An acidic protein surface poses a particular chemical problem: its carboxylates are well solvated, and a binder that covers them must make up for the water it displaces. The site considered here, on a peroxiredoxin family protein from Rhodospirillales, combines loops rich in aspartate and glutamate with helical segments bearing both polar and nonpolar side chains. All structures and binding outcomes below are computed from modelled interfaces, and none is measured.

The target sequence is: MKETSRRRLSVVLFSGDYDRVHYSLAIASAAAAIDRPVSLFLTGNGLKLILDDFEGVPGWSLLGNSENGQSALKRDQEHHKNGICTIDATLKACVELNVKIYRCEMGIVIAGLNKKAFRDDLPLKSGGLSTFLSEAEKDGGQIIFI

The starting binder is an antibody Fv: VH: QVQLQESGPGLVKPSETLSLTCTVSGKSVDELSDHWVRQAPGKGLEWLGVIDLYGDTYYNTPFTSRLTISVDTSKNQFSLKLSSVTAADTAVYYCARTTTATIAHWGQGTLVTVSS VL: EIVLTQSPDFQSVTPKEKVTITCRASQSVSTSLHWYQQKPDQSPKLLIKHASKLASGIPSRFSGSGSGTDFTLTINSLEAEDAATYYCQQSKSNRPTFGQGTKLEIK

A model of the two together, with the target as the first chain:
Amino acid sequence: MKETSRRRLSVVLFSGDYDRVHYSLAIASAAAAIDRPVSLFLTGNGLKLILDDFEGVPGWSLLGNSENGQSALKRDQEHHKNGICTIDATLKACVELNVKIYRCEMGIVIAGLNKKAFRDDLPLKSGGLSTFLSEAEKDGGQIIFI
Amino acid sequence: QVQLQESGPGLVKPSETLSLTCTVSGKSVDELSDHWVRQAPGKGLEWLGVIDLYGDTYYNTPFTSRLTISVDTSKNQFSLKLSSVTAADTAVYYCARTTTATIAHWGQGTLVTVSS
Amino acid sequence: EIVLTQSPDFQSVTPKEKVTITCRASQSVSTSLHWYQQKPDQSPKLLIKHASKLASGIPSRFSGSGSGTDFTLTINSLEAEDAATYYCQQSKSNRPTFGQGTKLEIK
Repeated sequence: MKETSRRRLSVVLFSGDYDRVHYSLAIASAAAAIDRPVSLFLTGNGLKLILDDFEGVPGWSLLGNSENGQSALKRDQEHHKNGICTIDATLKACVELNVKIYRCEMGIVIAGLNKKAFRDDLPLKSGGLSTFLSEAEKDGGQIIFI
Repeated sequence: QVQLQESGPGLVKPSETLSLTCTVSGKSVDELSDHWVRQAPGKGLEWLGVIDLYGDTYYNTPFTSRLTISVDTSKNQFSLKLSSVTAADTAVYYCARTTTATIAHWGQGTLVTVSS
Repeated sequence: EIVLTQSPDFQSVTPKEKVTITCRASQSVSTSLHWYQQKPDQSPKLLIKHASKLASGIPSRFSGSGSGTDFTLTINSLEAEDAATYYCQQSKSNRPTFGQGTKLEIK
């Protein structure tokens, strides 16, 4: 076994589009399931993934529409109907598989979000780009930008 | 601003089916998870079950054979049916909604008495 | 099933005193433990979420602590309006459960 098979996968999630966010979680959880260390760095509109419930709807329902025109909520419900893991279930699977989830402090300002608007049921780490890059560089890790 | 309102008969005879409806206003019934919780007079809160935004149901173990929770999206309602009731089922019944893993929005509750 | 056991069942308390209520889970719930206040003839009200975080609009005299199996709700300077029944609730599983309740009355 090469040491490279255990290199960290670092995912920068900048996009707020439902499809990109959902599949980023799929990649992160899959990498973690094969015993890779994984970091998920949420910034920009990707931070909507971890918003608290808002006015009686899930915070992540504020993500942008799927490319087929469906709202995030309707698309996620369609995934469930088709046996595809839903966005919140996949996020929780990432937590169970020890994916490190970062909330970018600069990204909060960029997205115009309130620091108190985020869900508090997840082990979120706060950090900036320098923290992310330092972790991503360790042992020749890989970076994906979405 | 979601609002939840319980409705149904306040008196049910033993061995019959207790039937309640919760009307959701302000938001759609299928946008979050919706619960039934009851409280016998002078007793604590007892979670009965939930129907989630995907239509999946989960019931408290003692009630799995008697309890049905369903949703009617056209009326924006979810319902409780509890079969074969006894005096032990006399309680205030609440409908409630989950936010961020907590049951945060509650109806005002409706008393259901099981008596002959 | 995750059983939550509160202590005490009942406490008669004097205003301005510190009050402590405990909740013990039959298995670890991590920090997925929440506290509710219920005044007579009212619906429950969320007080503390995720073991230690104040819900919106809740006075700072309330605080919560703990993780795993042992949790504590504290009222640092009791007010007369705090006379109520307090419940813990776990959300670790898809089948939430409540503690049996702790009733606080003013002497």

Binder residues are marked HC for the heavy chain or LC for the light chain, and unmarked residues belong to the target. Numbering is sequential along each chain. The candidates form a ranked series, each built on and compared with the running best.

The first candidate, HC E31T in CDR-H1, is predicted to bind better than the starting design. The glutamate rests against target V57 and L73, whereas threonine keeps V57, leaves L73 and forms a hydrogen bond to the backbone of G56. The gain plausibly reflects this bond, the removal of a negative charge near an acidic surface, or both. This candidate becomes the running best.

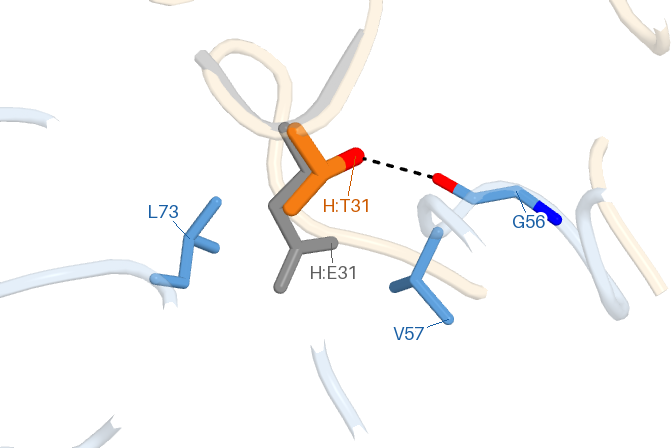
HC E31T is shown with target G56, V57 and L73, with the old side chain in gray, the new one in orange and the target's residues in blue. These views use one predicted model apiece and draw its polar contacts as dashes; the text goes by what most predictions agree on, which may be fewer bonds.

HC T31V is predicted to destabilize the complex greatly. Valine has nearly the shape of threonine but carries a methyl in place of the hydroxyl. It holds neither G56 nor V57, and the neighbouring HC D30 loses its backbone hydrogen bond to Q77. The hydroxyl therefore seems to help seat this loop, and threonine stays.

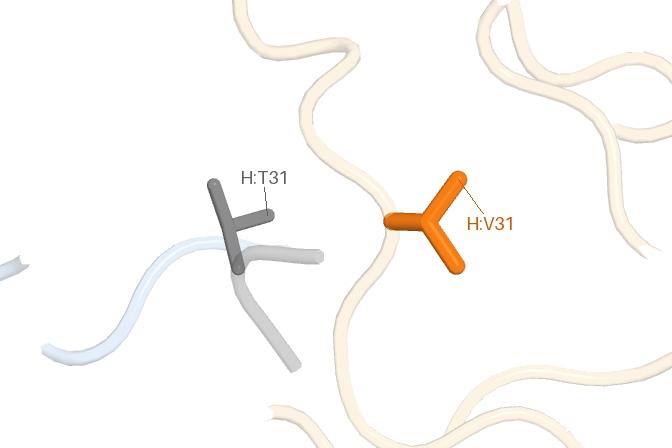
HC T31V is shown with the old binder superimposed on the new pose.

Combining HC L32G in CDR-H1 with HC Y54S in CDR-H2 has a strongly negative predicted effect. The leucine lies against G56, V57 and P58, while the tyrosine hydrogen-bonds to D76 and also touches Q77, H80 and T86. Both substitutions remove much of a side chain, probably at a cost in packing, but the candidate cannot be placed reliably on the target and neither can be blamed alone.

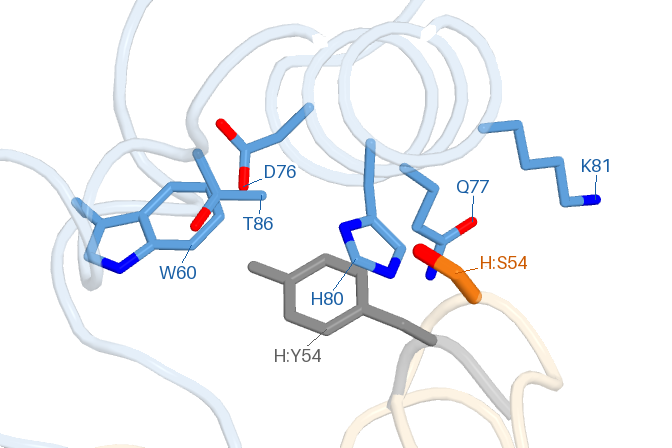
HC Y54S is shown with target W60, D76, Q77, H80, K81 and T86.

With HC L32H alone, the Fv is predicted to bind far worse. A rigid, polar ring may fit poorly where leucine meets the stretch from G56 to P58, although the modelled arrangement is too uncertain to show this. Leucine is retained.

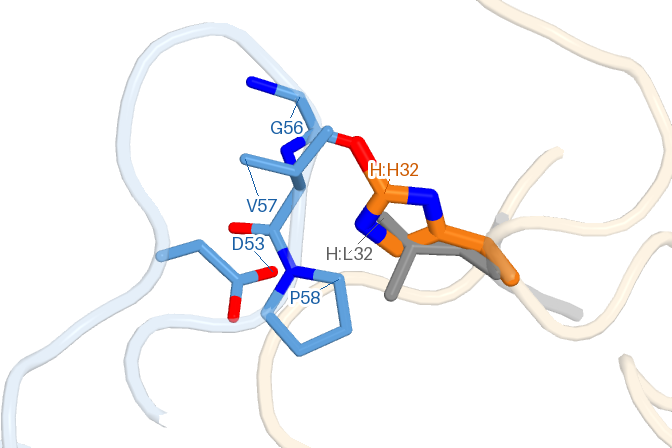
HC L32H is shown with target D53, G56, V57 and P58.

The pair HC T31F and HC Y54F is predicted to destabilize the complex severely. It removes the hydroxyls from the residues that bond to G56 and D76, and adds considerable bulk to CDR-H1. No dependable binding geometry emerges, so these possible costs cannot be separated.

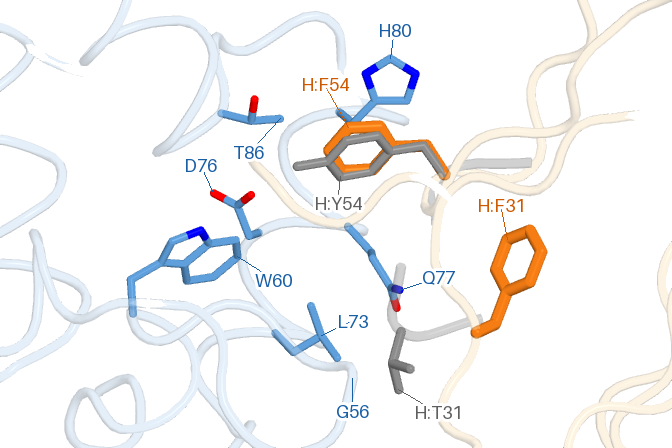
HC Y54F and HC T31F are shown with target G56, W60, L73, D76, Q77, H80 and T86.

For HC Y54H together with LC K53W in CDR-L2, the predicted effect is large and negative. The lysine lies against D120 and hydrogen-bonds to its backbone. Tryptophan removes a positive charge beside that aspartate, and histidine may fall short of the tyrosine's reach to D76. Both explanations are tentative, since the candidate's position on the target is unresolved.

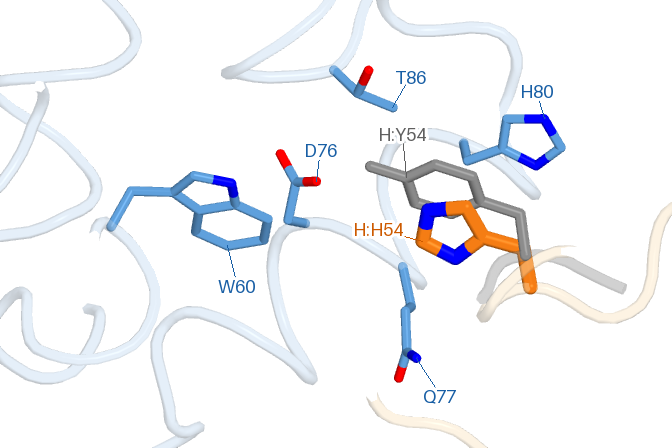
HC Y54H is shown with target W60, D76, Q77, H80 and T86, with the variant superimposed on the earlier design's pose.

On its own, HC Y54F is predicted to bind worse. The ring still meets Q77, H80 and T86, but both the hydrogen bond and the packing with D76 disappear. Because only a hydroxyl is removed, the comparison suggests that a donor to this helical aspartate is valuable.

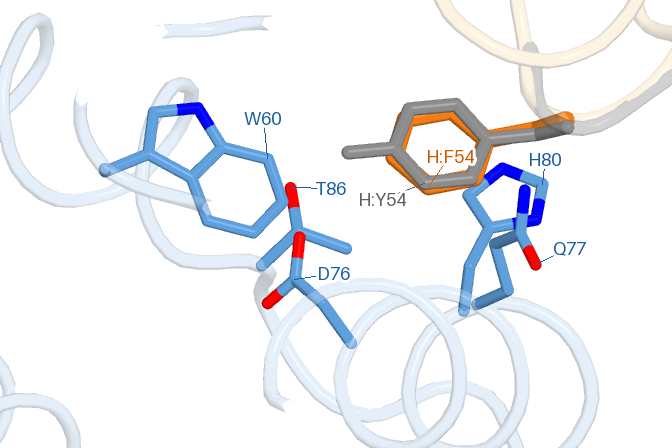
HC Y54F is shown with target W60, D76, Q77, H80 and T86.

HC Y54M has a negative predicted effect. The flexible methionine touches D76, Q77, H80 and T86, just as tyrosine does, yet cannot donate a hydrogen bond to the carboxylate. Covering the same residues is apparently insufficient, and tyrosine stays.

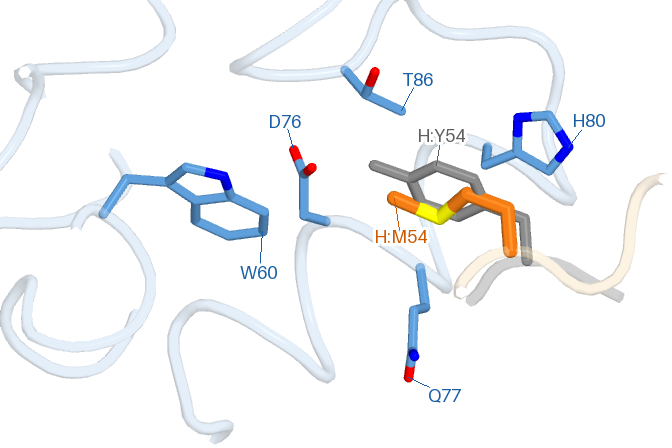
HC Y54M is shown with target W60, D76, Q77, H80 and T86.

HC K27F, in CDR-H1, leaves predicted binding about the same. Although the lysine forms a salt bridge with E55 in the starting design, in the running best it merely rests against E55 and G56, as does phenylalanine. Its charge thus seems to contribute little here. The substitution is not carried forward.

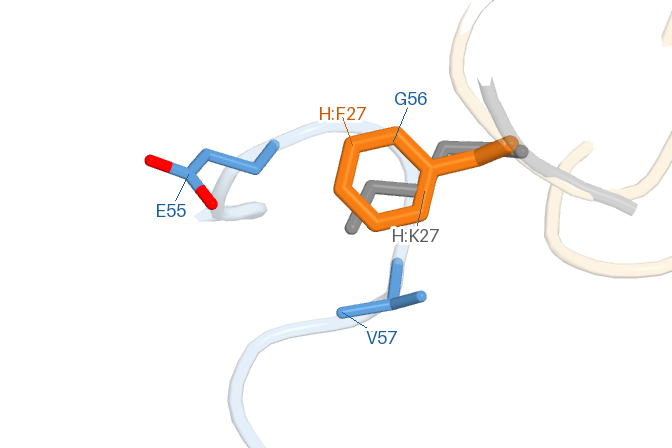
HC K27F is shown with target E55, G56 and V57.

The candidate carrying HC D30P in CDR-H1 and HC T100H in CDR-H3 is predicted to bind worse. Proline, which constrains the backbone and lacks an amide hydrogen, loses the backbone bond to Q77. Where threonine touches D52 and bonds through its backbone to D53, histidine hydrogen-bonds to D52, D53 and R119 and reaches D121. Elsewhere, HC Y54 gains a bond to T86, but LC H50 loses its hold on D120. The losses appear to outweigh the new bonds, though the share of each substitution is unknown.

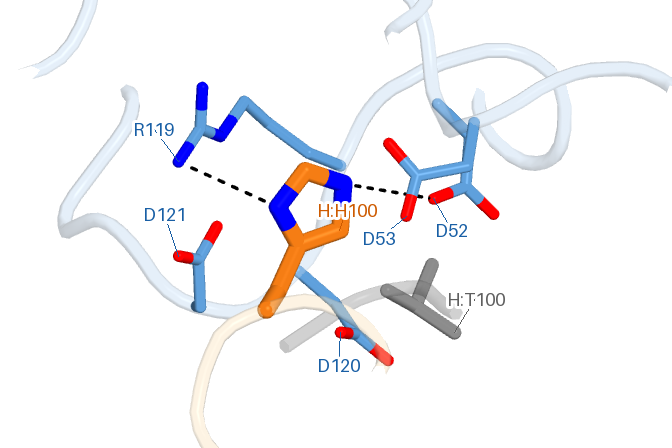
HC T100H is shown with target D52, D53, R119, D120 and D121.

HC T31L is predicted to destabilize the complex. Like valine, leucine gives up the G56 bond and the V57 contact, and HC D30 again parts from Q77; HC K27 also loses touch with G56. This supports a preference for a small polar residue, although the contacts do not explain why leucine costs less than valine.

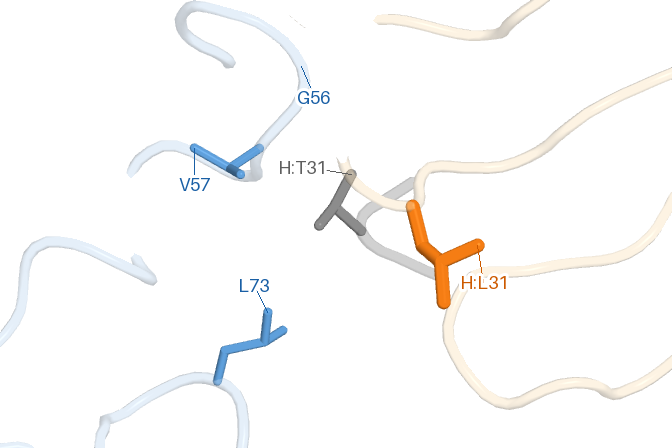
HC T31L is shown with target G56, V57 and L73.

Introducing HC T31Y and HC L32Y together gives a candidate predicted to bind much worse. Adjacent aromatic rings may crowd the target loop from G56 to P58, which threonine and leucine fit against, but there is no trustworthy model of the new contacts. The running best still carries HC E31T alone.

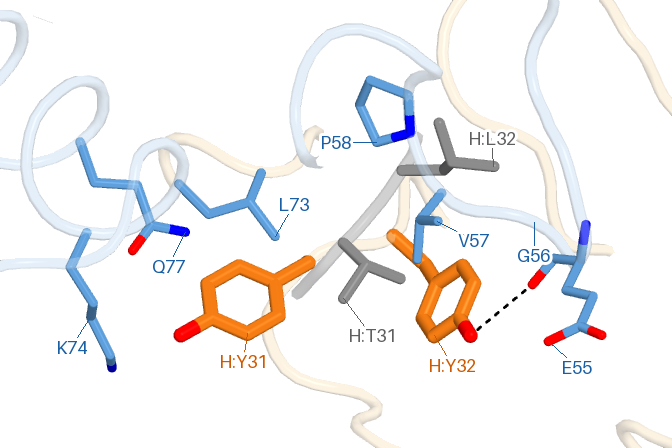
HC L32Y and HC T31Y are shown with target E55, G56, V57, P58, L73, K74 and Q77.

The predicted effect of LC H50F, in CDR-L2, is roughly neutral. Phenylalanine preserves the histidine's packing against D120 and D121 while dropping its hydrogen bond to D120, which suggests that the ring matters more than the bond. Histidine is kept.

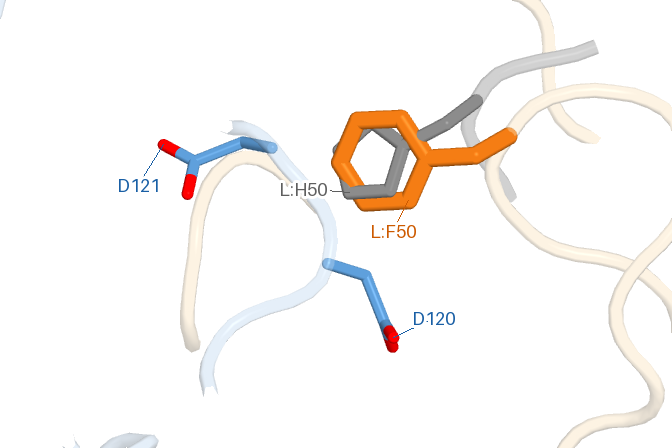
LC H50F is shown with target D120 and D121.

HC K27H is predicted to stabilize the complex. Lysine only lies against E55 and G56, whereas histidine leaves E55 and both touches G56 and hydrogen-bonds to its backbone. Elsewhere, LC K92 gains a salt bridge with E96 and HC D30 loses its bond to Q77. Since phenylalanine brings no gain at this position, the ring's polar nitrogens are a plausible source of the benefit, though the wider shifts may contribute. This candidate becomes the running best.

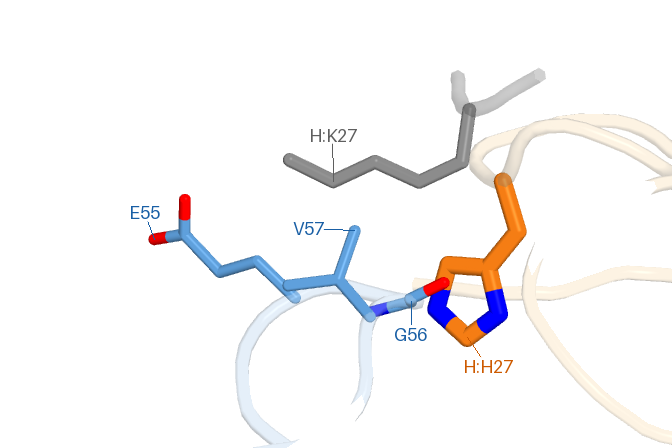
HC K27H is shown with target E55, G56 and V57.

Adding HC L32Q and, in CDR-H3, HC T99K has a positive predicted effect. Glutamine keeps the leucine's contact with P58, leaves G56 and hydrogen-bonds to D53. Lysine, replacing a threonine that only grazes D53, lies along that residue and forms a salt bridge with D52. Both thus supply partners for carboxylates, a likely advantage that cannot be assigned to either alone. Around them, HC V2 settles against E55 and G56, and HC H27 trades its packing on G56 for a bond to the E55 backbone, while the bond from HC T31 to G56 and the LC K92 salt bridge are lost. Both substitutions are carried forward.

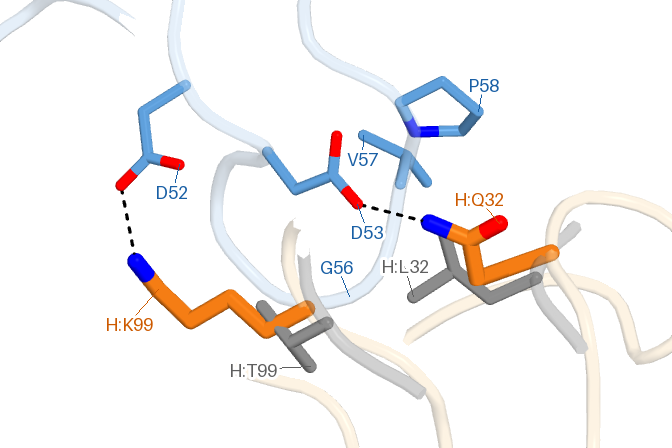
HC L32Q and HC T99K are shown with target D52, D53, G56, V57 and P58.

The best design overall carries HC K27H, HC E31T, HC L32Q and HC T99K. Its interface is modelled with confidence, and it is predicted to bind far better than the starting Fv.

Its sequence is: VH: QVQLQESGPGLVKPSETLSLTCTVSGHSVDTQSDHWVRQAPGKGLEWLGVIDLYGDTYYNTPFTSRLTISVDTSKNQFSLKLSSVTAADTAVYYCARTKTATIAHWGQGTLVTVSS VL: EIVLTQSPDFQSVTPKEKVTITCRASQSVSTSLHWYQQKPDQSPKLLIKHASKLASGIPSRFSGSGSGTDFTLTINSLEAEDAATYYCQQSKSNRPTFGQGTKLEIK

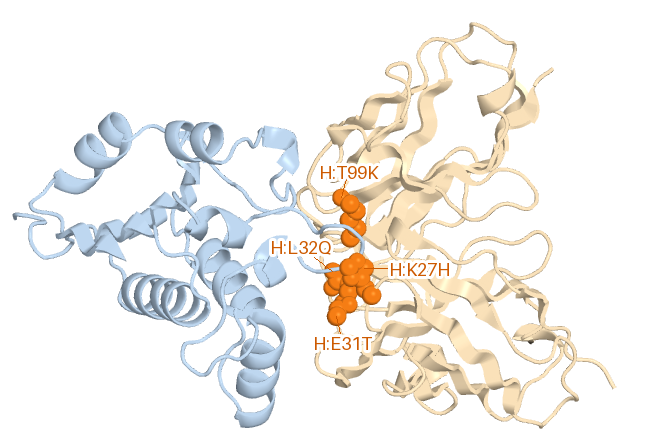
The whole final complex is shown with the target in pale blue, the binder in pale orange and the side chains that differ from the start as orange spheres.

Against this target, the predictions favor hydrogen-bond donors and positive charge fitted closely to the acidic loop from D52 to P58. HC Q32 and HC K99, taken together, engage D53 and D52 alongside HC T100, while HC H27 and HC R97 bond to the loop's backbone. At HC position 31, the small, polar threonine is preferred to glutamate, valine or leucine, even though its G56 bond gives way to packing on L73 in the final model. On the helical side, HC position 54 is best served by tyrosine, which combines broad packing with a donor for D76. Near D120, LC K49 and LC K53 supply positive charge, and LC position 50 accepts either ring examined.

The predictions disfavor losing the HC Y54 hydroxyl or placing a nonpolar side chain at HC position 31, and every candidate with an aromatic ring at HC position 31 or 32 is expected to bind far worse. They also caution against judging a design by its new hydrogen bonds alone, since these can come at the expense of contacts elsewhere in the interface.